Antibody Fv design against an Imm1 family immunity protein

The target is an Imm1 family immunity protein from Actinokineospora inagensis: MTFATAYYSRVHESVGIPLASAEELDALLVDLSTQPYPIAVQVYFEDDPTTPEFAIGVDRDHGVLYHSGRSHHGIWYSHDPTTSTAGVTEYENMDTPVEMPDSARLPLTQIRAAAAEFFHSRGDRPTSIAWREQT

The starting Fv, numbered sequentially along each chain: VH: EVQLQQSGAELVRPGASVKLSCTASGFTFNLYSMHWVKQRPEQGLEWIGRIFPRRGSTRYAPKFQDKATITADTSSNTAYLQLSSLTSEDTAVYYCTRGNSNFNPYFEYWGQGTTLTVSS VL: DIQMTQTTSSLSASLGDRVTISCRASQDIGKSLNWYQQKPDGTVKLLIYYTSRLQSGVPSRFSGSGSGTDYSLTISNLEQEDIATYFCQQSHNFLYTFGGGTKLEIK

Modelled complex:
């Protein structure tokens, strides 16, 4: 039984990357962290059309999270409460640029743990990090 | 090959509602945002709103929140724009367009447009 | 919210000319500025995304530049097929807006 599918490149758009466990998701994030440019990954549970929108930006030793759904209706990014940074970083998703806020950047270890929470809960917004609604 | 095929021209009376369609092919429908854009004669382009087809989540420009309803049917790869309480101000060409992703999209592919005429 | 202004609503140029079309944002939008071509038959195509990146299949005579609030589309060596209206659009936030368009005619 396939639990989730990841998407980050048009090369695999039609099939995606199957993820049978949180460990497989984590291994993917670690692999992406070795790339010379930031990459954003979308993750869905294929047997649940109500899966919240979830994306993970990976930029070497940092990353960002995006979540929208269930009890959190707006557009939500991870948030570093200790920063006032106002910029953006370009991530590649499906071979095109997308911008994610620099105020959302957290150490990759925190991003990986939060991604595992999302996987284990089958879509709930992770609670191990702070979130900020984009207006 | 990415294609967005829009429904045909509509002529409707003031006060009625209309539902326009946009059928997608050549890409995985659930992975991209679908947007609607209005162009009145001698006017520029106005973004109406978008839908993320997998969940059906929507967002609208403020001026269209009480005018437009965007839906999608993932089994037929079709997005819809419903316009209510039509007036002459709704006479326009309506485009569907696909975003490059779910985030800060630019409009990568466009349908051919649907002409809506609101006339008594 | 973010207003996009194209102050030139129309212009004429000769075949082979170099033309620059300007677009100004009401606030800093970074690199999130895109350009579209609308042909007289109503067909719309993406030309330039992320300020300066050329969409696949678009001739290299099209280029884009700018940052902050000021952006431009440049068309070198104008061809007959470049007769169109050109629109800029910002994707900096979730309320996307377009410039008013610049209609290009060939003398």
């Amino acid at each position: 039984m396939t639990f989730a599918t990841a998407y980050y490149s048009r090369v695999h758009e039609s099939v995606g990357i199957p993820l049978a466990s949180a460990e497989e998701l984590d291994a993917l994030l670690v692999d992406l962290s070795t790339q010379p440019y930031p990459i954003a990954v979308q993750v869905y549970f294929e047997d649940d059309p109500t899966t919240p929108e979830f994306a993970i930006g990976v930029d070497r030793d940092h990353g960002v999270l995006y979540h929208s759904g269930r009890s959190h209706h707006g557009i939500w990014y991870s948030h570093d409460p200790t920063t006032s940074t106002a910029g953006v970083t370009e991530y590649e998703n499906m071979d095109t640029p997308v911008e994610m806020p620099d105020s959302a950047r957290l150490p990759l270890t925190q991003i990986r743990a939060a991604a595992a929470e999302f996987f284990h809960s089958r879509g709930d917004r992770p609670t191990s990090i702070a979130w900020r609604e984009q207006t | 090959e990415v294609q967005l095929q829009q429904s045909g021209a509509e002529l409707v009376r003031p006060g009625a509602s209309v539902k326009l369609s946009c059928t997608a092919s050549g890409f995985t429908f659930n992975l991209y945002s679908m947007h609607w854009v209005k162009q009145r004669p001698e006017q520029g382009l106005e973004w109406i709103g978008r839908i993320f087809p997998r969940r059906g989540s929507t967002r609208y420009a403020p001026k269209f929140q009480d005018k437009a309803t965007i839906t999608a049917d993932t089994s037929s790869n079709t997005a819809y724009l419903q316009l209510s309480s039509l007036t002459s101000e709704d006479t326009a060409v309506y485009y569907c367009t696909r975003g490059n992703s779910n985030f800060n999209p630019y409009f990568e592919y466009w349908g051919q447009g649907t002409t809506l005429t609101v006339s008594s | 919210d973010i207003q996009m202004t194209q102050t030139t609503s129309s212009l004429s140029a000769s075949l082979g000319d170099r033309v620059t079309i300007s677009c100004r944002a009401s606030q800093d939008i970074g690199k999130s500025l895109n350009w579209y071509q609308q042909k007289p038959d109503g067909t719309v195509k993406l030309l330039i995304y992320y300020t300066s990146r050329l969409q696949s299949g678009v001739p290299s005579r099209f280029s884009g530049s700018g940052s902050g609030t000021d952006y431009s589309l440049t068309i070198s060596n104008l061809e007959q097929e470049d007769i169109a209206t050109y629109f800029c659009q910002q994707s900096h936030n979730f309320l996307y807006t377009f410039g008013g368009g610049t209609k290009l005619e060939i003398k």

Every structure and effect described here is a computational prediction, and none comes from measurement.

1. The first variant carries heavy p.Asn104Asp, in CDR-H3, and is predicted to be strongly deleterious. Heavy Asn104 hydrogen-bonds to the backbone of target Glu99, whereas the aspartate finds no stable partner. The swap removes a hydrogen-bond donor and places a negative charge near a glutamate, so repulsion is a plausible cause. The starting design remains the baseline.

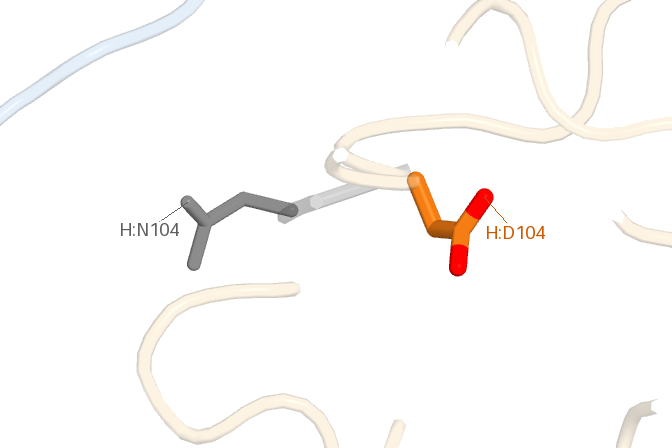
Heavy p.Asn104Asp, with the old binder laid onto the new pose, the old side chain gray and the new one orange; target residues, blue in other close-ups, are too distant to be drawn. Each close-up shows one of several predicted models, with close polar atoms joined by dashes; the text counts only contacts that most of the models share.

2. Heavy p.Asn104Gly together with light p.Gly30Pro, in CDR-L1, is expected to enhance affinity. Heavy Gly104 gives up the bond to target Glu99 and only grazes target Val98, while light Pro30 brushes target Glu99, where the glycine had no lasting contact. Elsewhere, heavy Tyr32 gains packing against target Met94 and light Tyr50 bonds to the backbone of target Pro97, although heavy Arg55 and Tyr106 lose some packing. Glycine may let one loop settle while proline stiffens another, but their contributions cannot be separated. Both mutations enter the baseline.

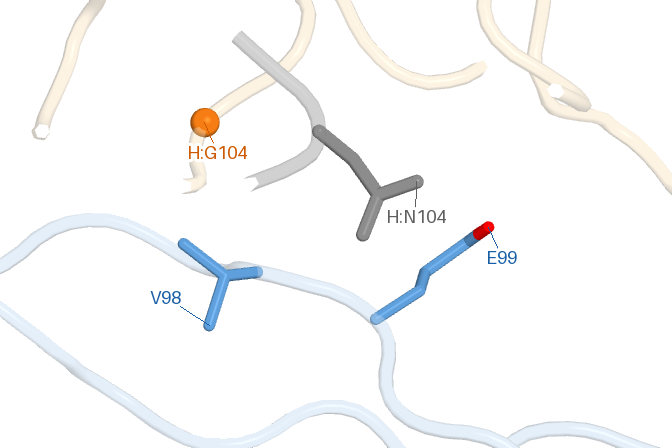
Heavy p.Asn104Gly beside target Val98 and Glu99.

3. With heavy p.Asn100Phe in CDR-H3 and light p.Phe94Gly in CDR-L3, predicted affinity falls steeply. In the baseline, heavy Asn100 hydrogen-bonds to target Arg10, Thr96 and Pro97, partly through backbone atoms, and light Phe94 rests against target Ile75. The variant cannot be placed reliably on the target, so its contacts are unknown. Either a bulky ring in a polar site or the loss of a hydrophobic contact could be responsible. Neither mutation is kept.

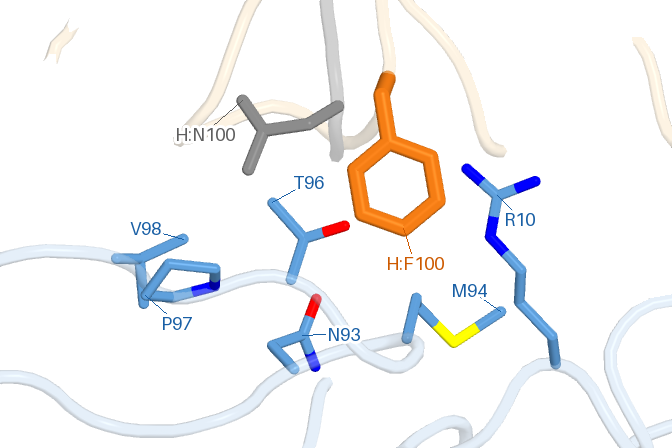
Heavy p.Asn100Phe among target Arg10, Met94, Thr96 and Pro97.

4. Two CDR-H2 mutations, heavy p.Arg54Tyr and heavy p.Ser57Asp, are predicted to diminish binding greatly. Heavy Arg54 lies against target Tyr44, bonds to the backbone of target Phe45 and forms a salt bridge with target Glu46. Tyrosine touches target Tyr44 and Pro49 but makes neither polar link. Heavy Asp57 loses the serine's hydrogen bond to target Glu53 and just reaches target Ser68. The broken salt bridge is a likely cost, though this pair cannot establish that. The baseline stands.

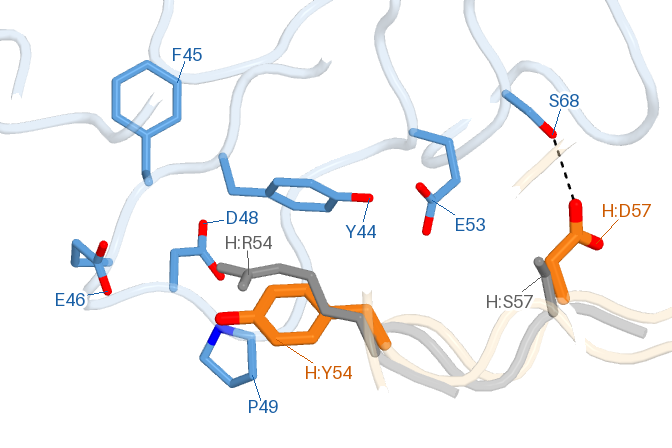
Heavy p.Arg54Tyr and p.Ser57Asp near target Tyr44, Glu46, Pro49, Glu53 and Ser68.

5. Heavy p.Glu108Asp in CDR-H3, combined with light p.Arg53Lys in CDR-L2, is predicted to be severely damaging. The original residues form salt bridges, heavy Glu108 with target Arg10 and light Arg53 with target Glu90. Both replacements preserve charge, yet no dependable binding geometry emerges. Aspartate is shorter than glutamate and lysine lacks arginine's broad guanidinium group, so reach or shape may matter for at least one bridge. Both are discarded.

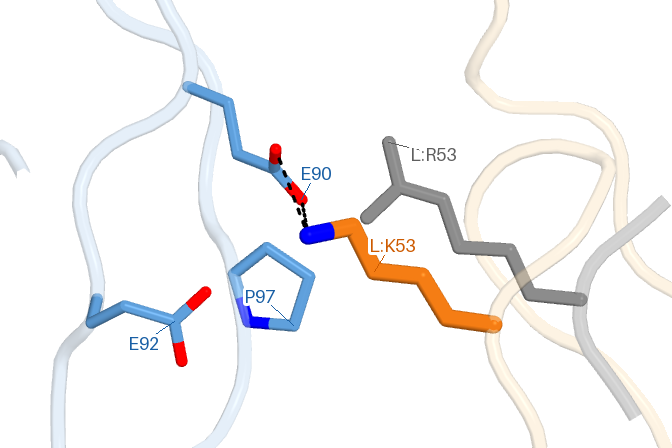
Light p.Arg53Lys with target Glu90, Glu92 and Pro97.

6. On its own, heavy p.Arg55Thr in CDR-H2 is predicted to be beneficial. The arginine leans on target Thr50 and Pro52 and forms a salt bridge with target Glu53. Threonine only skims target Pro49, Thr51 and Glu53, but heavy Asn102 now hydrogen-bonds to that glutamate. One reading is that the smaller side chain frees target Glu53 to engage CDR-H3, which outweighs the lost bridge. This variant becomes the baseline.

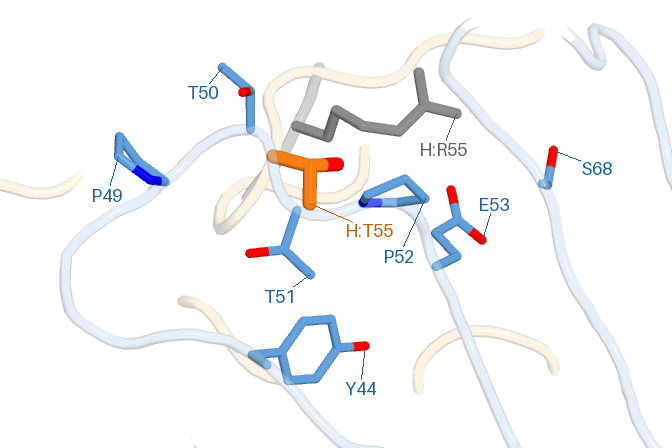
Heavy p.Arg55Thr alongside target residues Pro49 to Glu53.

7. Pairing heavy p.Phe52Leu in CDR-H2 with light p.Tyr50Phe in CDR-L2 is expected to reduce affinity. Heavy Leu52 still sits against target Glu53 but loses the ring's contact with target Tyr44. Light Phe50 keeps its packing against target Pro97 and Glu99 and adds target Glu90, but without a hydroxyl it gives up the tyrosine's hydrogen bonds. Either loss could account for the decline, and the baseline is unchanged.

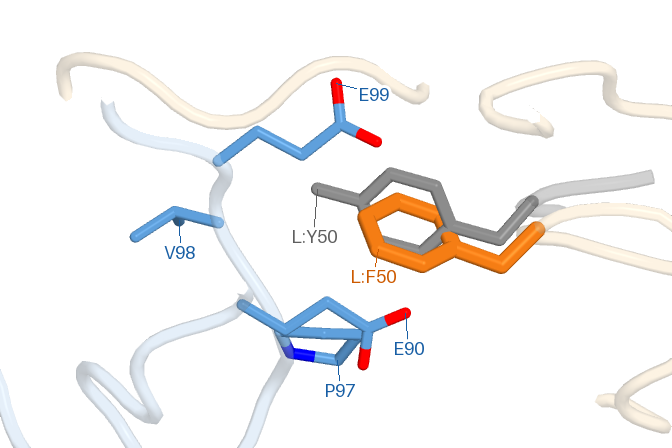
Light p.Tyr50Phe over target Glu90, Pro97, Val98 and Glu99.

8. This variant combines heavy p.Tyr32His in CDR-H1, heavy p.Ser57Thr and light p.Asn93Ala in CDR-L3, and predicted affinity falls. Heavy His32 keeps a hydrogen bond to target Glu13 but loses the tyrosine's bond to target Arg10 and its packing against target Glu13 and Met94. Nearby, heavy Thr28 loses its bonds to target Glu13. Heavy Thr57 bonds to target Glu53 as serine did, while light Ala93 abandons target Thr135. New contacts from heavy Arg59 to target Gly74 apparently fail to compensate. None of the mutations is retained.

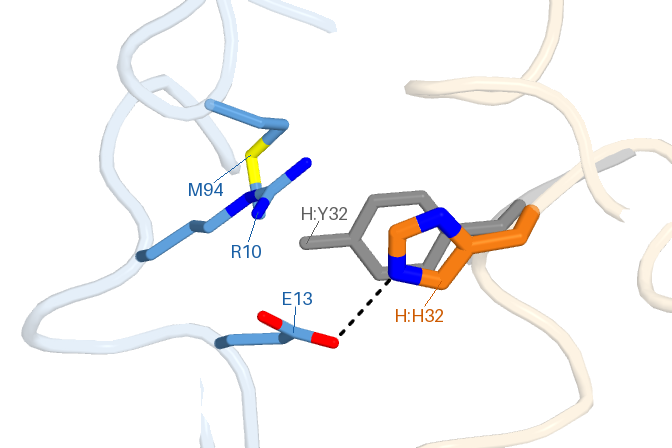
Heavy p.Tyr32His facing target Arg10, Glu13 and Met94.

9. Light p.Phe94Trp is predicted to be neutral. Tryptophan rests against target Ile75 just as phenylalanine does, and the larger ring finds no additional partner. This hydrophobic spot seems to accept extra bulk without rewarding it. The baseline keeps phenylalanine.

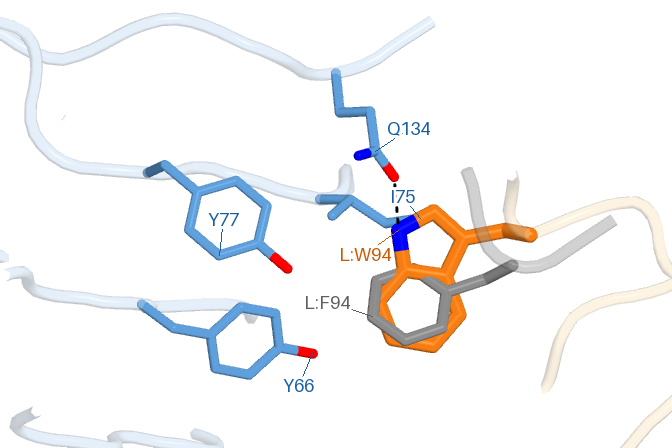
Light p.Phe94Trp near target Tyr66, Ile75, Tyr77 and Gln134.

10. Heavy p.Thr55Arg with heavy p.Gly104Lys is predicted to be highly deleterious. The restored arginine makes only glancing contact with target Pro49 and Thr51, and heavy Asn102 loses its bond to target Glu53, consistent with variant 6. Heavy Lys104 brushes target Tyr77, Glu99 and Gln134 without forming a salt bridge. The reversion probably explains part of the drop, so the lysine's share is uncertain. Neither goes forward.

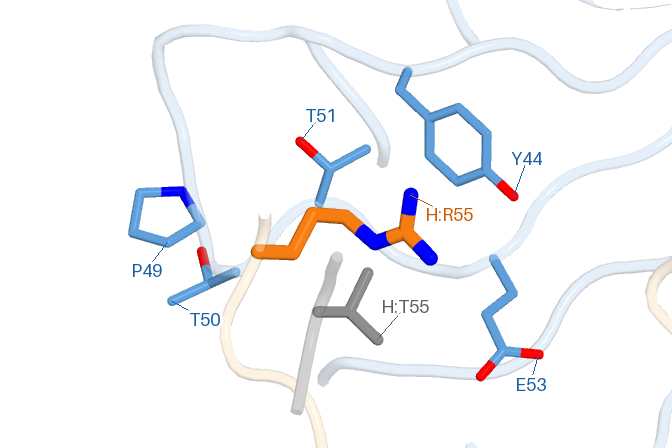
Heavy p.Thr55Arg beside target Pro49, Thr51 and Glu53.

11. Together, heavy p.Phe52Tyr and light p.Pro30Gly are expected to reduce affinity sharply. In the baseline, heavy Phe52 contacts target Tyr44 and Glu53, and light Pro30 grazes target Glu99. The modelled complex is too uncertain to show what replaces these contacts. The added hydroxyl might crowd its site, or the glycine might loosen CDR-L1. The baseline holds.

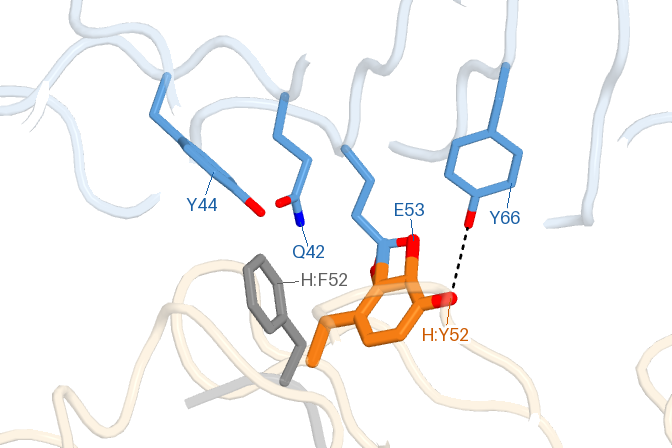
Heavy p.Phe52Tyr among target Gln42, Tyr44, Glu53 and Tyr66.

12. Predicted affinity drops a long way with heavy p.Tyr32Trp and heavy p.Asn100Asp. Heavy Trp32 covers target Arg10, Glu13 and Met94 but makes none of the tyrosine's hydrogen bonds. Heavy Asp100 loses the asparagine's network, retaining only faint contact with target Met94, Thr96 and Val98. The light chain gains some contacts, including a bond from light His92 to target Glu99, but these seem a poor substitute for the polar links lost at both heavy positions. Both mutations are dropped.

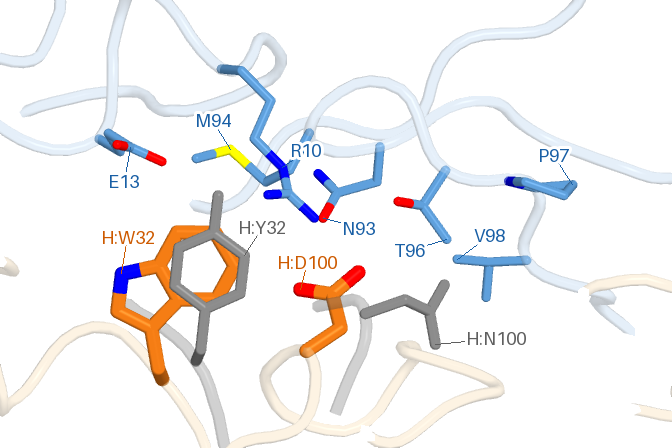
Heavy p.Asn100Asp and p.Tyr32Trp with target Arg10, Glu13, Met94, Thr96 and Val98.

13. The single mutation heavy p.Glu108Phe is predicted to diminish binding. The salt bridge with target Arg10 gives way to packing against target Thr96, and heavy Tyr32 and Asn100 also lose their hydrogen bonds to that arginine. The glutamate therefore appears to hold target Arg10 where its other partners can reach it. It stays in the baseline.

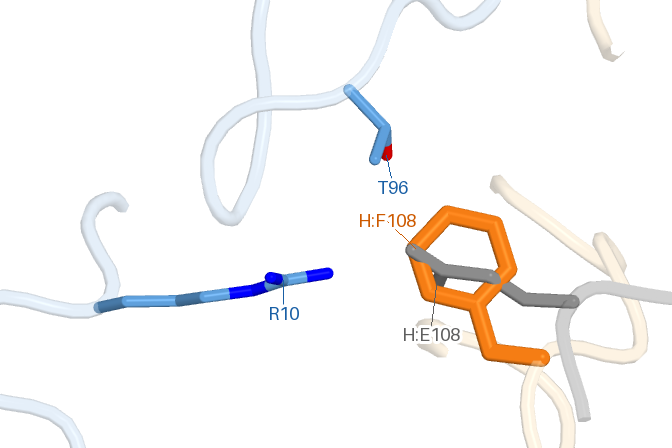
Heavy p.Glu108Phe next to target Arg10 and Thr96.

14. Heavy p.Tyr32Phe is predicted to be very damaging. The ring still meets target Glu13, but the hydrogen bonds to target Arg10 and Glu13 and the contact with target Met94 disappear. Heavy Thr28 also loses its bonds to target Glu13, and heavy Asn102 its bond to target Glu53. Since only a hydroxyl is removed, that group probably helps organize the surrounding interface. Tyrosine is kept.

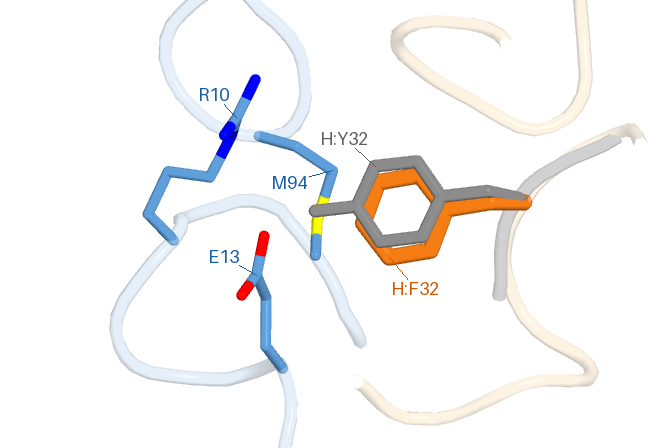
Heavy p.Tyr32Phe with target Arg10, Glu13 and Met94.

15. With heavy p.Tyr32His alone, predicted affinity falls markedly. Histidine again bonds to target Glu13 but misses target Arg10 and Met94, and heavy Asn102 releases target Glu53. Taken with phenylalanine and tryptophan, this suggests that the site needs both tyrosine's reach and its hydroxyl. The milder decline in variant 8 hints that the accompanying mutations there offset some of the cost. The baseline does not change.

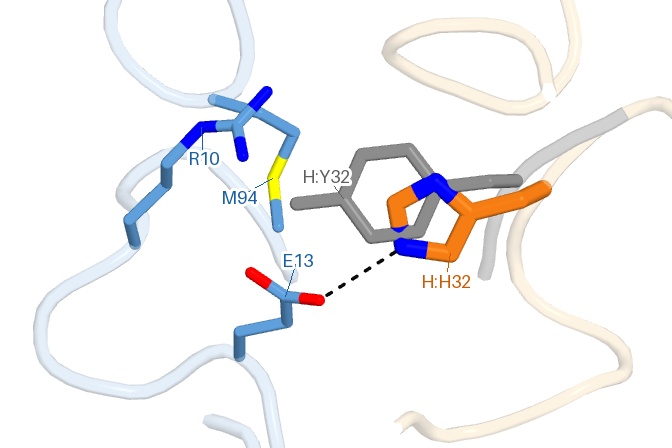
Heavy p.Tyr32His shown with target Arg10, Glu13 and Met94.

16. The combination of heavy p.Phe52Leu, heavy p.Ser57Asp and light p.Tyr50Phe is predicted to boost binding. Heavy Leu52 keeps target Glu53 but not Tyr44, and light Phe50 exchanges hydrogen bonds for broader packing across target Glu90, Pro97, Val98 and Glu99. In CDR-H3, heavy Ser101 gains a bond to target Asn93 and heavy Tyr106 settles against target Pro97. The only difference from variant 7 is heavy Asp57, so it tips the balance in this setting. Its own contacts do not explain why, since it loses the bond to target Glu53 and scarcely meets target Ser68. The comparison also points toward heavy Tyr54 as the liability in variant 4. All three mutations join the baseline.

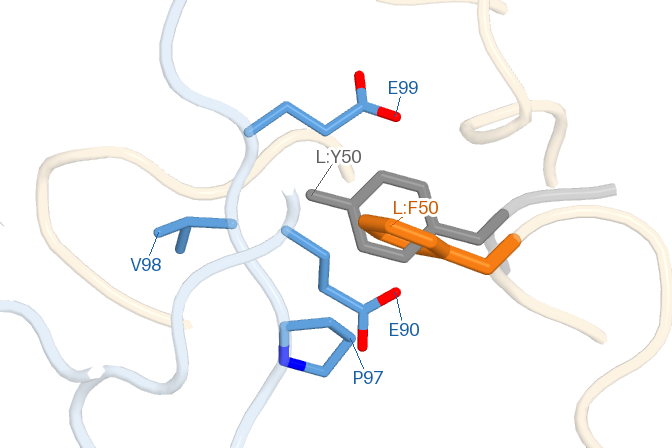
Light p.Tyr50Phe against target Glu90, Pro97, Val98 and Glu99.

17. Heavy p.Leu31Val in CDR-H1, heavy p.Arg54Tyr and heavy p.Glu108Trp are together predicted to be strongly deleterious. Heavy Val31 keeps target Tyr7 but trades target Glu13 for Tyr44. Heavy Tyr54 contacts target Tyr44, Phe45, Pro49 and Thr51, and heavy Trp108 spreads over target Arg10, Glu13, Met94 and Thr96, but their salt bridges to target Glu46 and Arg10 are gone. The Fv shifts, and heavy Thr28 moves from target Glu13 to Ser14. Added aromatic contact seems unable to replace the charge pairs, though no single mutation can be blamed. The baseline is retained.

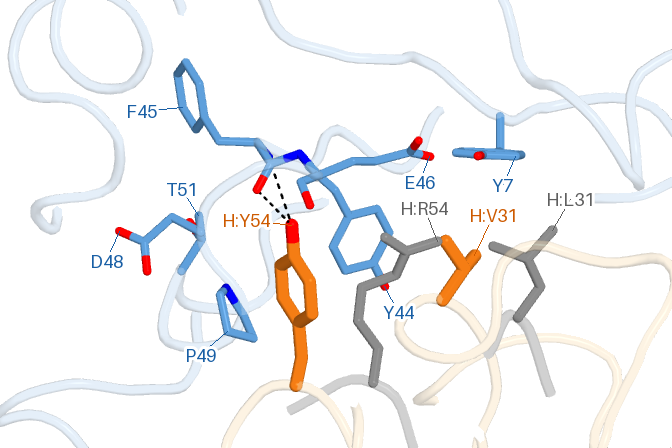
Heavy p.Arg54Tyr and p.Leu31Val near target Tyr7, Tyr44, Glu46 and Pro49.

The best design overall is variant 16, which has a confidently modelled interface and is predicted to bind far better than the start. It carries heavy p.Phe52Leu, p.Arg55Thr, p.Ser57Asp and p.Asn104Gly, with light p.Gly30Pro and p.Tyr50Phe.

Its sequence is: VH: EVQLQQSGAELVRPGASVKLSCTASGFTFNLYSMHWVKQRPEQGLEWIGRILPRTGDTRYAPKFQDKATITADTSSNTAYLQLSSLTSEDTAVYYCTRGNSNFGPYFEYWGQGTTLTVSS VL: DIQMTQTTSSLSASLGDRVTISCRASQDIPKSLNWYQQKPDGTVKLLIYFTSRLQSGVPSRFSGSGSGTDYSLTISNLEQEDIATYFCQQSHNFLYTFGGGTKLEIK

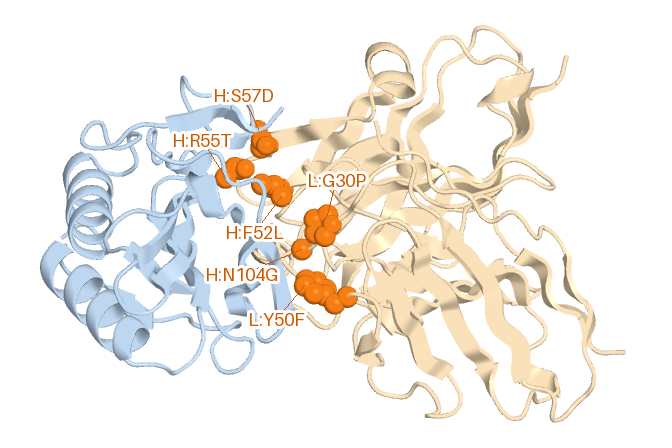
The final complex, with the target pale blue, the binder pale orange and side chains that differ from the start as orange spheres.

The predictions favor a precise polar network around target Arg10, Glu13 and Thr96. Single mutations support tyrosine at heavy 32 and glutamate at heavy 108. Asparagine at heavy 100 also appears important, as do arginines at heavy 54 and light 53, facing target Glu46 and Glu90, although these were changed only in combination.

Nonpolar contact comes from light Phe50 over target Pro97 to Glu99, and from the unchanged heavy Phe103 against target Ala55, Tyr66 and Val98. Either phenylalanine or tryptophan suits light 94, opposite target Ile75. Threonine is favored over arginine at heavy 55, apparently leaving target Glu53 available to heavy Asn102. Heavy Gly104 with light Pro30 is favored as a pair, and heavy Leu52 with light Phe50 only alongside heavy Asp57.

The changes to avoid are aspartate at heavy 104, other rings at heavy 32, and aromatics in place of the salt bridges to target Arg10 and Glu46. Even charge-preserving swaps at heavy 108 and light 53 deserve caution, because the modelled interface appears to depend on exactly where its polar groups sit.